Biochemist: A histidine sits on a loop of our target, a CheW-like domain-containing protein from Chromatiaceae, beside a patch of valines and prolines.

The target sequence is: MSRCSGWLLTFAGDAQAVIGQRELLHLVHRSETHQVPCAPPYCRRVLLWEQGVLPVFDVGVWADPSAQGIADPIVAVVGFQSADGASSHEFGGLLLASAPQRIDVDDAWACELPSALQSWRRISCACFERDERPLPVLDLQRLFN

The starting minibinder, with three helices, is: SGAFSPEERARVEEQRQVLLAFIRREEREDPSYAPLAEAVMRMSDEKARQLFDIYERLKARRR

Predicted starting complex, target first:
């Protein structure tokens, strides 16, 4: 049995993905972020968090540049293992359309990423089908490095 | 990861100064930018490169 707990995240354009239970560290309001110059639309803001400057990544706008903006966004502070394995955890921000929801996933629900989600292949490590909906699992290390 | 060349260090420092100039301008209208300026000044070159590189990697891979 390979059942795991995670968080279901909802982004701009109602796009959804899953992260691991321990990857979600904190939620902050967008008002705690700052706009920065010369940034692409999917990463226009940064967040001060624990004396570091984190990029705030809008996965929905990155995946679909025509996605409607979020009226009252939340920012998830996420943590993940560094690529070299010798460093402390790395952190980043994800712009969310709504509060994360607890979700269970099971290896028995594994599926292939559908063609409609091909752009997600480069930022995902897995995909699960739940209620006939494919849910990519984000690879945060690949997304932020 | 990997060694910083002098050219990479110079590029990162130029990007840091551009960002700081923007932040100082915004701070005139919005004082909440002041702690951001401090954080950007204190970032290691390694962290600064990581922050600035995210745009290049994601831009190149969006196709």
């Amino acid at each position: 049995m390979s059942r795991c707990s995670g968080w279901l995240l909802t982004f701009a354009g109602d796009a959804q993905a899953v992260i691991g239970q321990r990857e979600l560290l904190h939620l902050v309001h967008r008002s705690e972020t700052h706009q920065v110059p010369c940034a692409p639309p999917y990463c226009r803001r940064v967040l001060l968090w624990e004396q570091g400057v984190l990029p705030v990544f809008d996965v929905g706008v990155w995946a679909d540049p025509s996605a409607q903006g979020i009226a009252d966004p939340i920012v998830a502070v996420v943590g993940f293992q560094s690529a070299d394995g010798a460093s402390s955890h790395e952190f980043g921000g994800l712009l969310l359309a709504s509060a994360p929801q607890r979700i269970d996933v099971d290896d028995a629900w594994a599926c292939e990423l559908p063609s409609a989600l091909q752009s997600w292949r480069r930022i995902s490590c897995a995909c699960f089908e739940r209620d006939e909906r494919p849910l990519p699992v984000l690879d945060l290390q690949r997304l932020f490095n | 990861s990997g060694a910083f060349s002098p050219e990479e260090r110079a590029r990162v420092e130029e990007q840091r100064q551009v960002l700081l100039a923007f932040i100082r301008r915004e701070e005139r209208e919005d004082p909440s930018y002041a702690p951001l300026a401090e954080a950007v000044m204190r970032m290691s070159d390694e962290k600064a490169r990581q922050l600035f590189d995210i745009y290049e990697r994601l831009k190149a891979r969006r196709r």

Structural biologist: The structures and binding outcomes here are all computed, not measured. Each mutant is compared with the parent, the best design so far, and replaces it only if predicted to bind better.

Biochemist: What does K47R do to binding?

Structural biologist: Nothing notable is predicted. Neither side chain at this helix 3 position keeps hold of the target, though binder Leu58 gains a backbone hydrogen bond to target Tyr42.

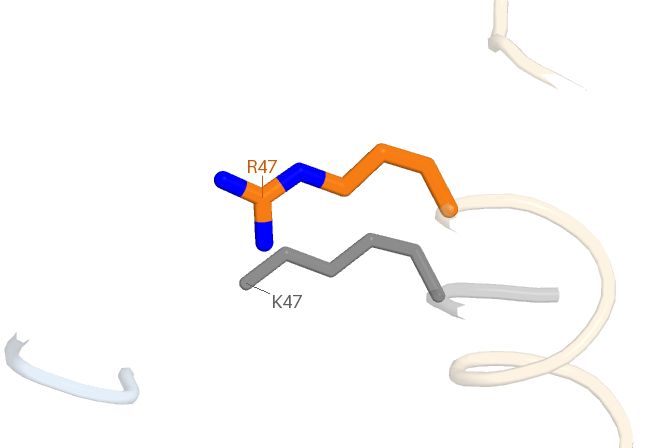
K47R, with the old side chain gray and the new orange; target residues, blue in close-ups, are too distant to appear. Only one of the repeated predictions is pictured each time, with dashes for its possible hydrogen bonds; the text follows the consensus of the predictions, so the two can differ.

Biochemist: Does R24Y impair binding?

Structural biologist: No, predicted binding is intact. Neither arginine nor tyrosine at this helix 1 position makes steady target contact.

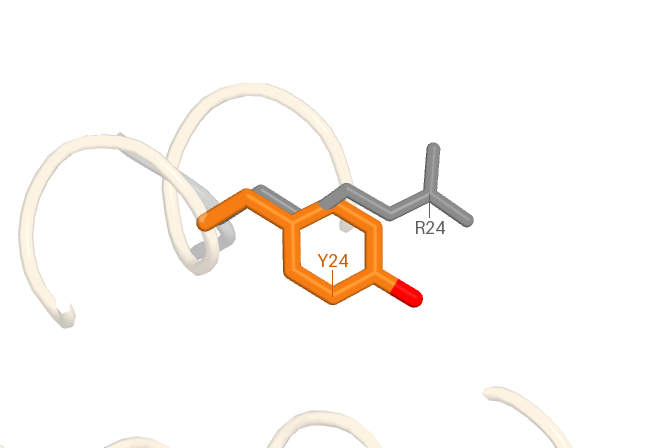
R24Y, with no target residue nearby.

Biochemist: Would R61E be preferred over the parent?

Structural biologist: No, they are predicted to bind about equally. Binder Arg61, in helix 3, lies against the like-charged target Arg122. Glutamate turns that into a salt bridge, which apparently brings little net benefit.

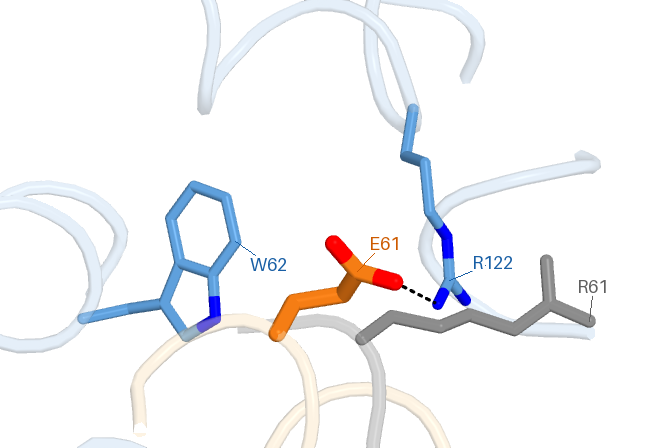
R61E beside target Trp62 and Arg122.

Biochemist: True or false: Y33R would outperform the parent.

Structural biologist: False, it is predicted to underperform. Binder Tyr33, in helix 2, rests against target His34 and hydrogen-bonds to the Gln35 backbone. Arginine gives no reliable docking, perhaps because it cannot reproduce that arrangement.

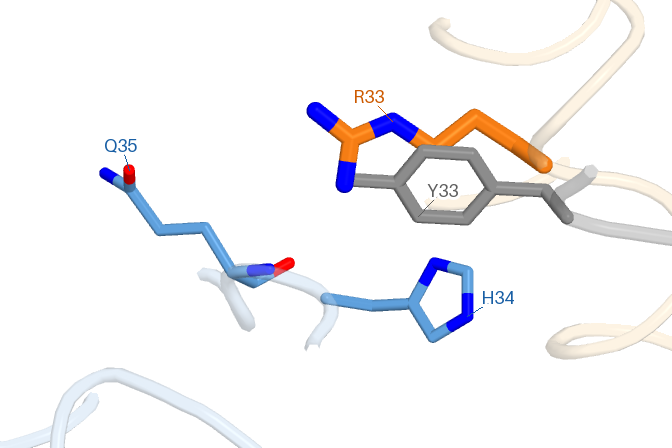
Y33R beside target His34 and Gln35.

Biochemist: What does S32T do?

Structural biologist: Predicted binding holds steady. Threonine retains a hydroxyl and, like this helix 2 serine, hydrogen-bonds to target His34 through both side chain and backbone.

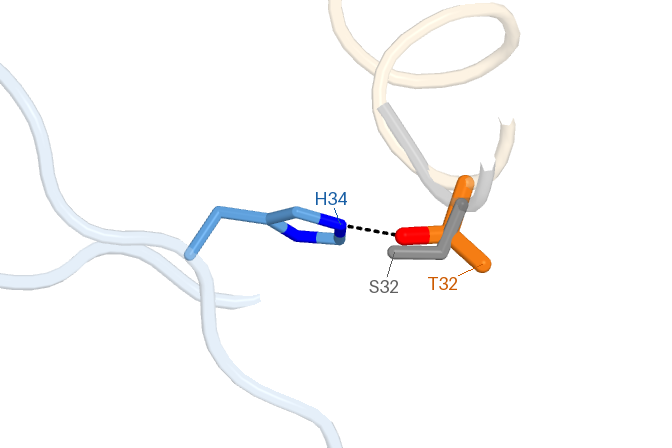
S32T beside target His34.

Biochemist: Does Q50N impair binding?

Structural biologist: No, the prediction is essentially unchanged. Binder Gln50, in helix 3, only grazes target Glu90, so the shorter asparagine has little to lose.

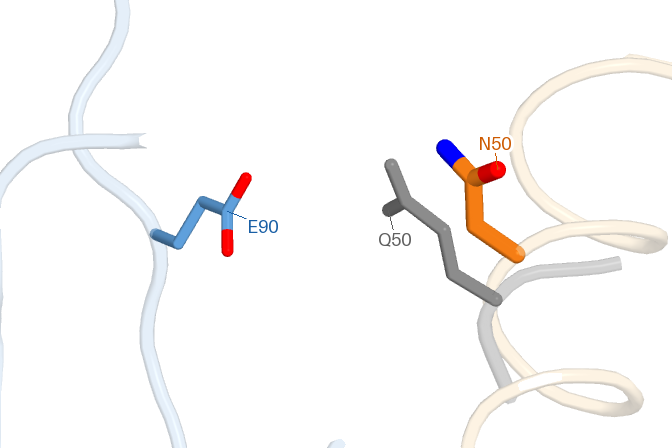
Q50N near target Glu90.

Biochemist: Would R62N be preferred?

Structural biologist: No, neither is predicted to bind better. The binder's tail loses Arg62's packing against target Trp62 and Pro65, and binder Arg57 loses its hydrogen bond to the target Phe144 backbone. These contacts seem dispensable.

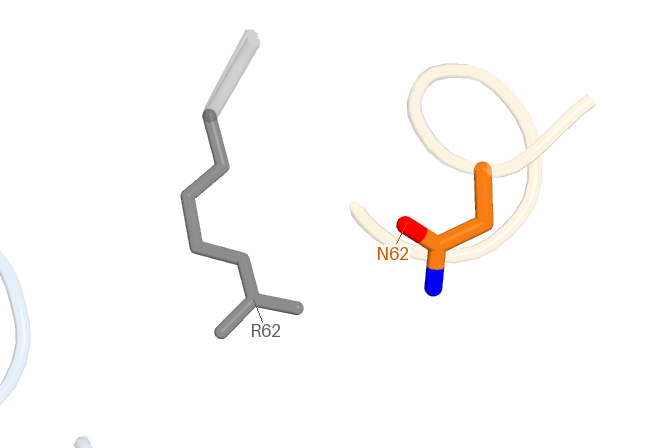
R62N, with the old binder overlaid on the new pose.

Biochemist: True or false: K59L would outperform the parent.

Structural biologist: True, it is predicted to bind better and becomes the parent. Binder Lys59, in helix 3, offers only a backbone hydrogen bond to target Tyr42. Leucine packs against target Ala39 and Pro40, a nonpolar surface that probably suits it better. Binder Leu58 also reaches Pro40 and takes over the bond to Tyr42.

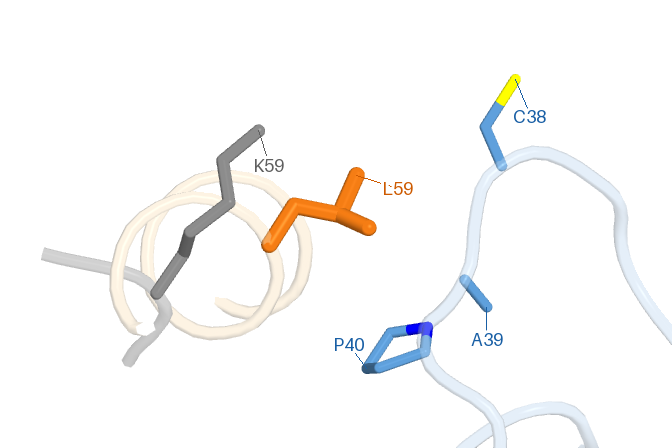
K59L beside target Cys38, Ala39 and Pro40, with the old binder overlaid on the new pose.

Biochemist: What does K47R do on this parent?

Structural biologist: It greatly strengthens predicted binding and is carried forward. Arg47 still has no steady target contact, but binder Arg57 gains a hydrogen bond to target Asn145, and binder Arg61 bonds to the target's Arg142 and Leu143 backbones. The effect looks indirect and, given the earlier tie, dependent on Leu59.

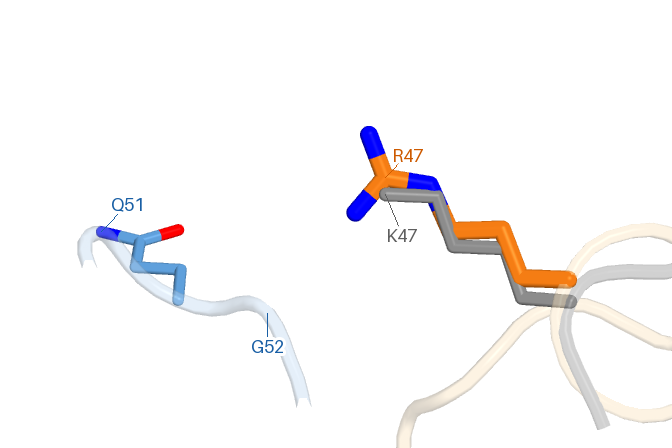
K47R near target Gln51 and Gly52.

Biochemist: Does V12I impair binding?

Structural biologist: Yes, severely, in the prediction. Neither residue at this helix 1 position steadily touches the target, so local contacts don't explain it. Elsewhere, binder Tyr55 loses target Pro55 and binder Leu59 loses target Ala39; extra bulk might disturb how the helices sit.

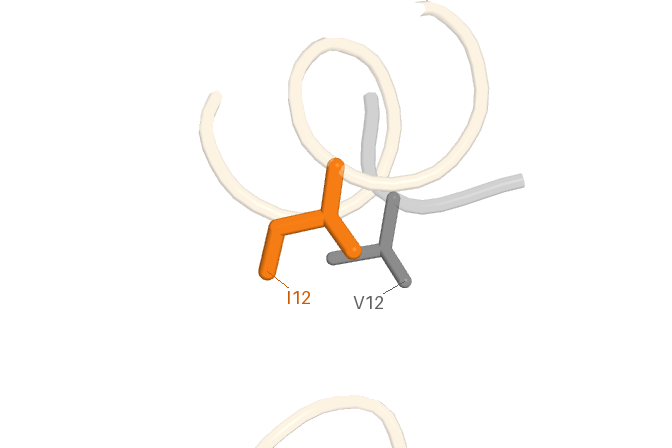
V12I, with no target residue nearby.

Biochemist: Would L36K be preferred?

Structural biologist: No, the parent is predicted to bind far better. Binder Leu36, in helix 2, nestles among target His34, Val46, Leu48 and Val53. With lysine no dependable pose emerges, plausibly because this greasy pocket accommodates a charge poorly.

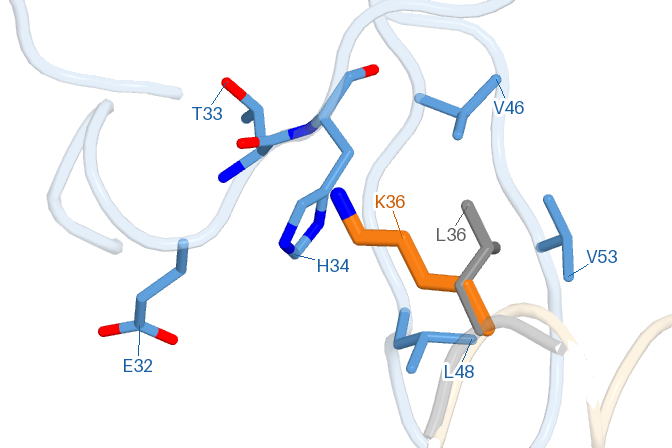
L36K overlaid on the parent's pose, near target His34, Val46, Leu48 and Val53.

Biochemist: True or false: L58I would outperform the parent.

Structural biologist: False, it is predicted to fall far behind. Isoleucine keeps this helix 3 leucine's contacts with target Pro40 and Cys43, even adding packing against Tyr42 and Phe57. But binder Tyr55 loses its hydrogen bond to target Cys43 and its contact with Pro55, while binder Leu59 loses target Ala39. Branching near the backbone may unsettle these neighbors.

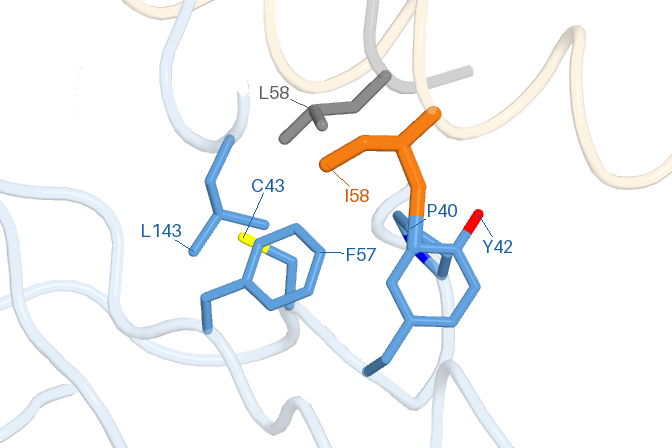
L58I among target Pro40, Tyr42, Cys43 and Phe57.

Biochemist: What does Y55W do?

Structural biologist: It sharply weakens predicted binding. Binder Tyr55, in helix 3, packs against target Val36, Ala39, Cys43, Val46 and Pro55, and hydrogen-bonds to the Cys43 and Arg45 backbones. Tryptophan picks up Pro40 but loses Val46, Pro55 and those bonds, suggesting the pocket favors tyrosine's size and hydroxyl.

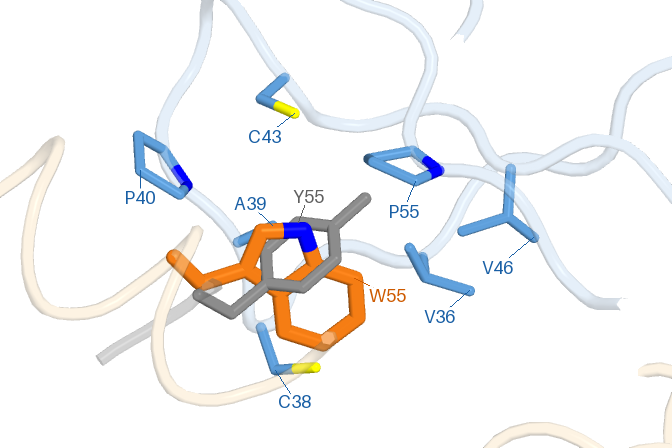
Y55W among target Val36, Ala39, Pro40, Cys43, Val46 and Pro55.

Biochemist: Does F22L impair binding?

Structural biologist: Yes, the predicted loss is large. Binder Phe22, in helix 1, covers target Val36 and Pro37, whereas leucine only brushes Pro37. The binder shifts, and its Leu19 loses both partners too. The broad ring probably helps seat this helix.

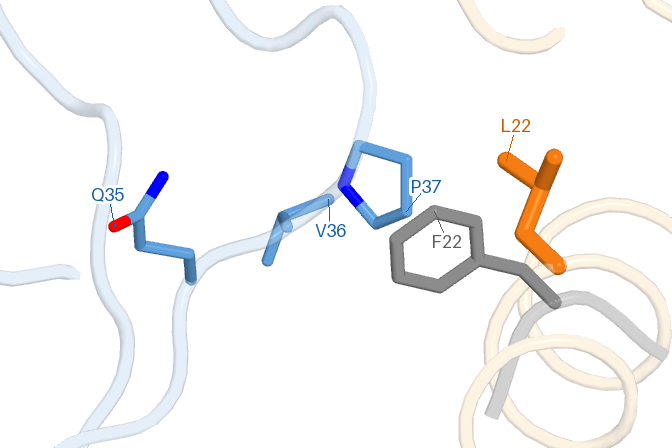
F22L beside target Gln35, Val36 and Pro37.

Biochemist: Would Y33F be preferred?

Structural biologist: No, the parent is strongly favored in the prediction, and the mutant has no trustworthy pose. Phenylalanine keeps a ring that could meet target His34 but lacks the hydroxyl for the Gln35 backbone. Together with Y33R, this suggests a need for a precisely placed hydrogen bond.

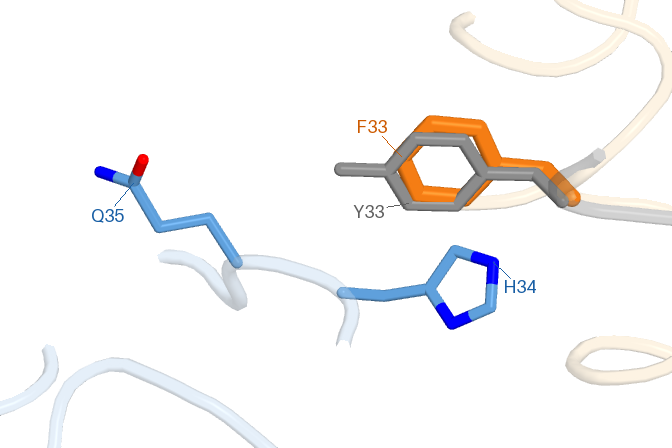
Y33F beside target His34 and Gln35.

Biochemist: True or false: F22H would outperform the parent.

Structural biologist: False, it is predicted to do much worse. Histidine retains target Pro37 but loses Val36, and the binder's Arg63 lets go of target Trp62. Like leucine, histidine may be too small to cover the patch, and it is more polar besides.

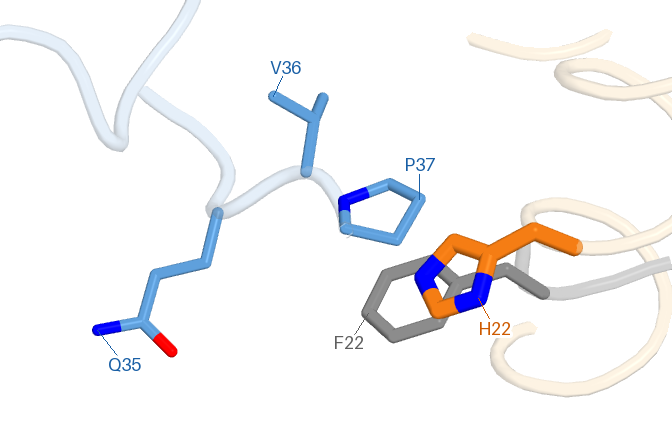
F22H beside target Gln35, Val36 and Pro37.

Biochemist: What does L36Y do?

Structural biologist: It greatly weakens predicted binding. Tyrosine keeps target His34, Val46 and Leu48 and adds a hydrogen bond to the Gln35 backbone, but loses Val53. Binder Leu19 and Phe22 also lose target Val36. With lysine faring badly too, the pocket seems to prefer something compact and nonpolar.

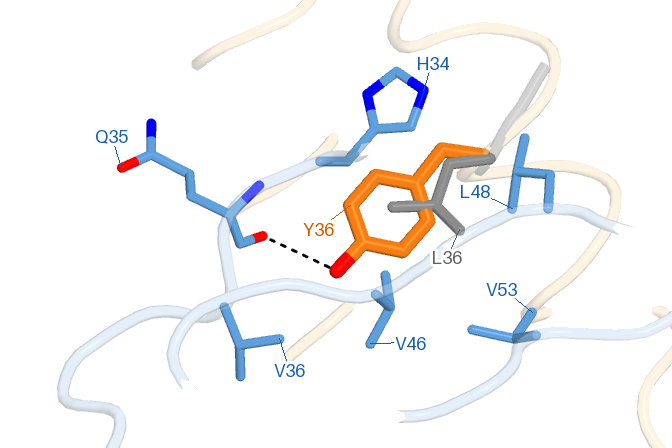
L36Y among target His34, Gln35, Val46, Leu48 and Val53.

Biochemist: Does D53G impair binding?

Structural biologist: No, it improves predicted binding and joins the parent. Neither residue at this helix 3 position has a steady target contact, and glycine usually destabilizes helices, so the gain remains unexplained.

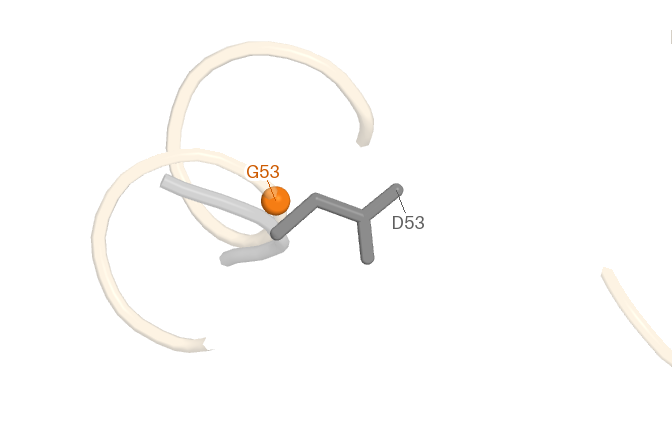
D53G, with no target residue nearby.

Biochemist: Would R57I be preferred?

Structural biologist: No, the parent is predicted to bind far better. Binder Arg57, in helix 3, lies against target Asn145 and hydrogen-bonds to it. Isoleucine does neither, and the pose shifts, parting binder Met43 from target Val53 and binder Leu58 from target Cys43. A long polar side chain probably secures this edge.

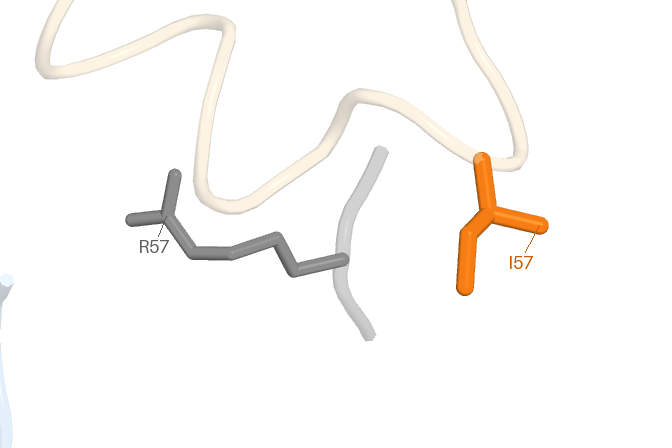
R57I, with the old binder overlaid on the new pose.

Biochemist: Which design is best overall?

Structural biologist: The one carrying K47R+D53G+K59L, which has a confidently modelled interface and is predicted to bind far better than the start.

Its sequence is: SGAFSPEERARVEEQRQVLLAFIRREEREDPSYAPLAEAVMRMSDERARQLFGIYERLLARRR

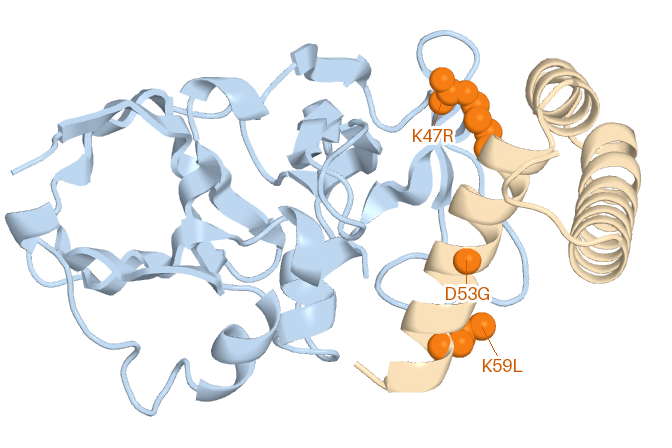
The final complex, with the target pale blue, the binder pale orange and the substituted side chains as orange spheres.

Biochemist: What does this target want from a binder?

Structural biologist: The predictions favor closely fitted nonpolar side chains: binder Phe22, alongside Leu19, over target Val36 and Pro37; binder Leu36 against target Val46, Leu48 and Val53; and binder Leu58 and Leu59 around target Pro40. They favor tyrosines at binder positions 33 and 55, combining packing with hydrogen bonds to the target backbone, and binder Arg57 at target Asn145. Serine or threonine serves at binder position 32. Binder Arg47 and Gly53 help without steady contact, though Arg47 does so only once Leu59 is present.

In the binder, the predictions argue against charge or bulk at 36, smaller residues at 22, replacing either interface tyrosine, and isoleucine at 12, 57 or 58. An extra contact seems worth little when it disturbs the fit of its neighbors.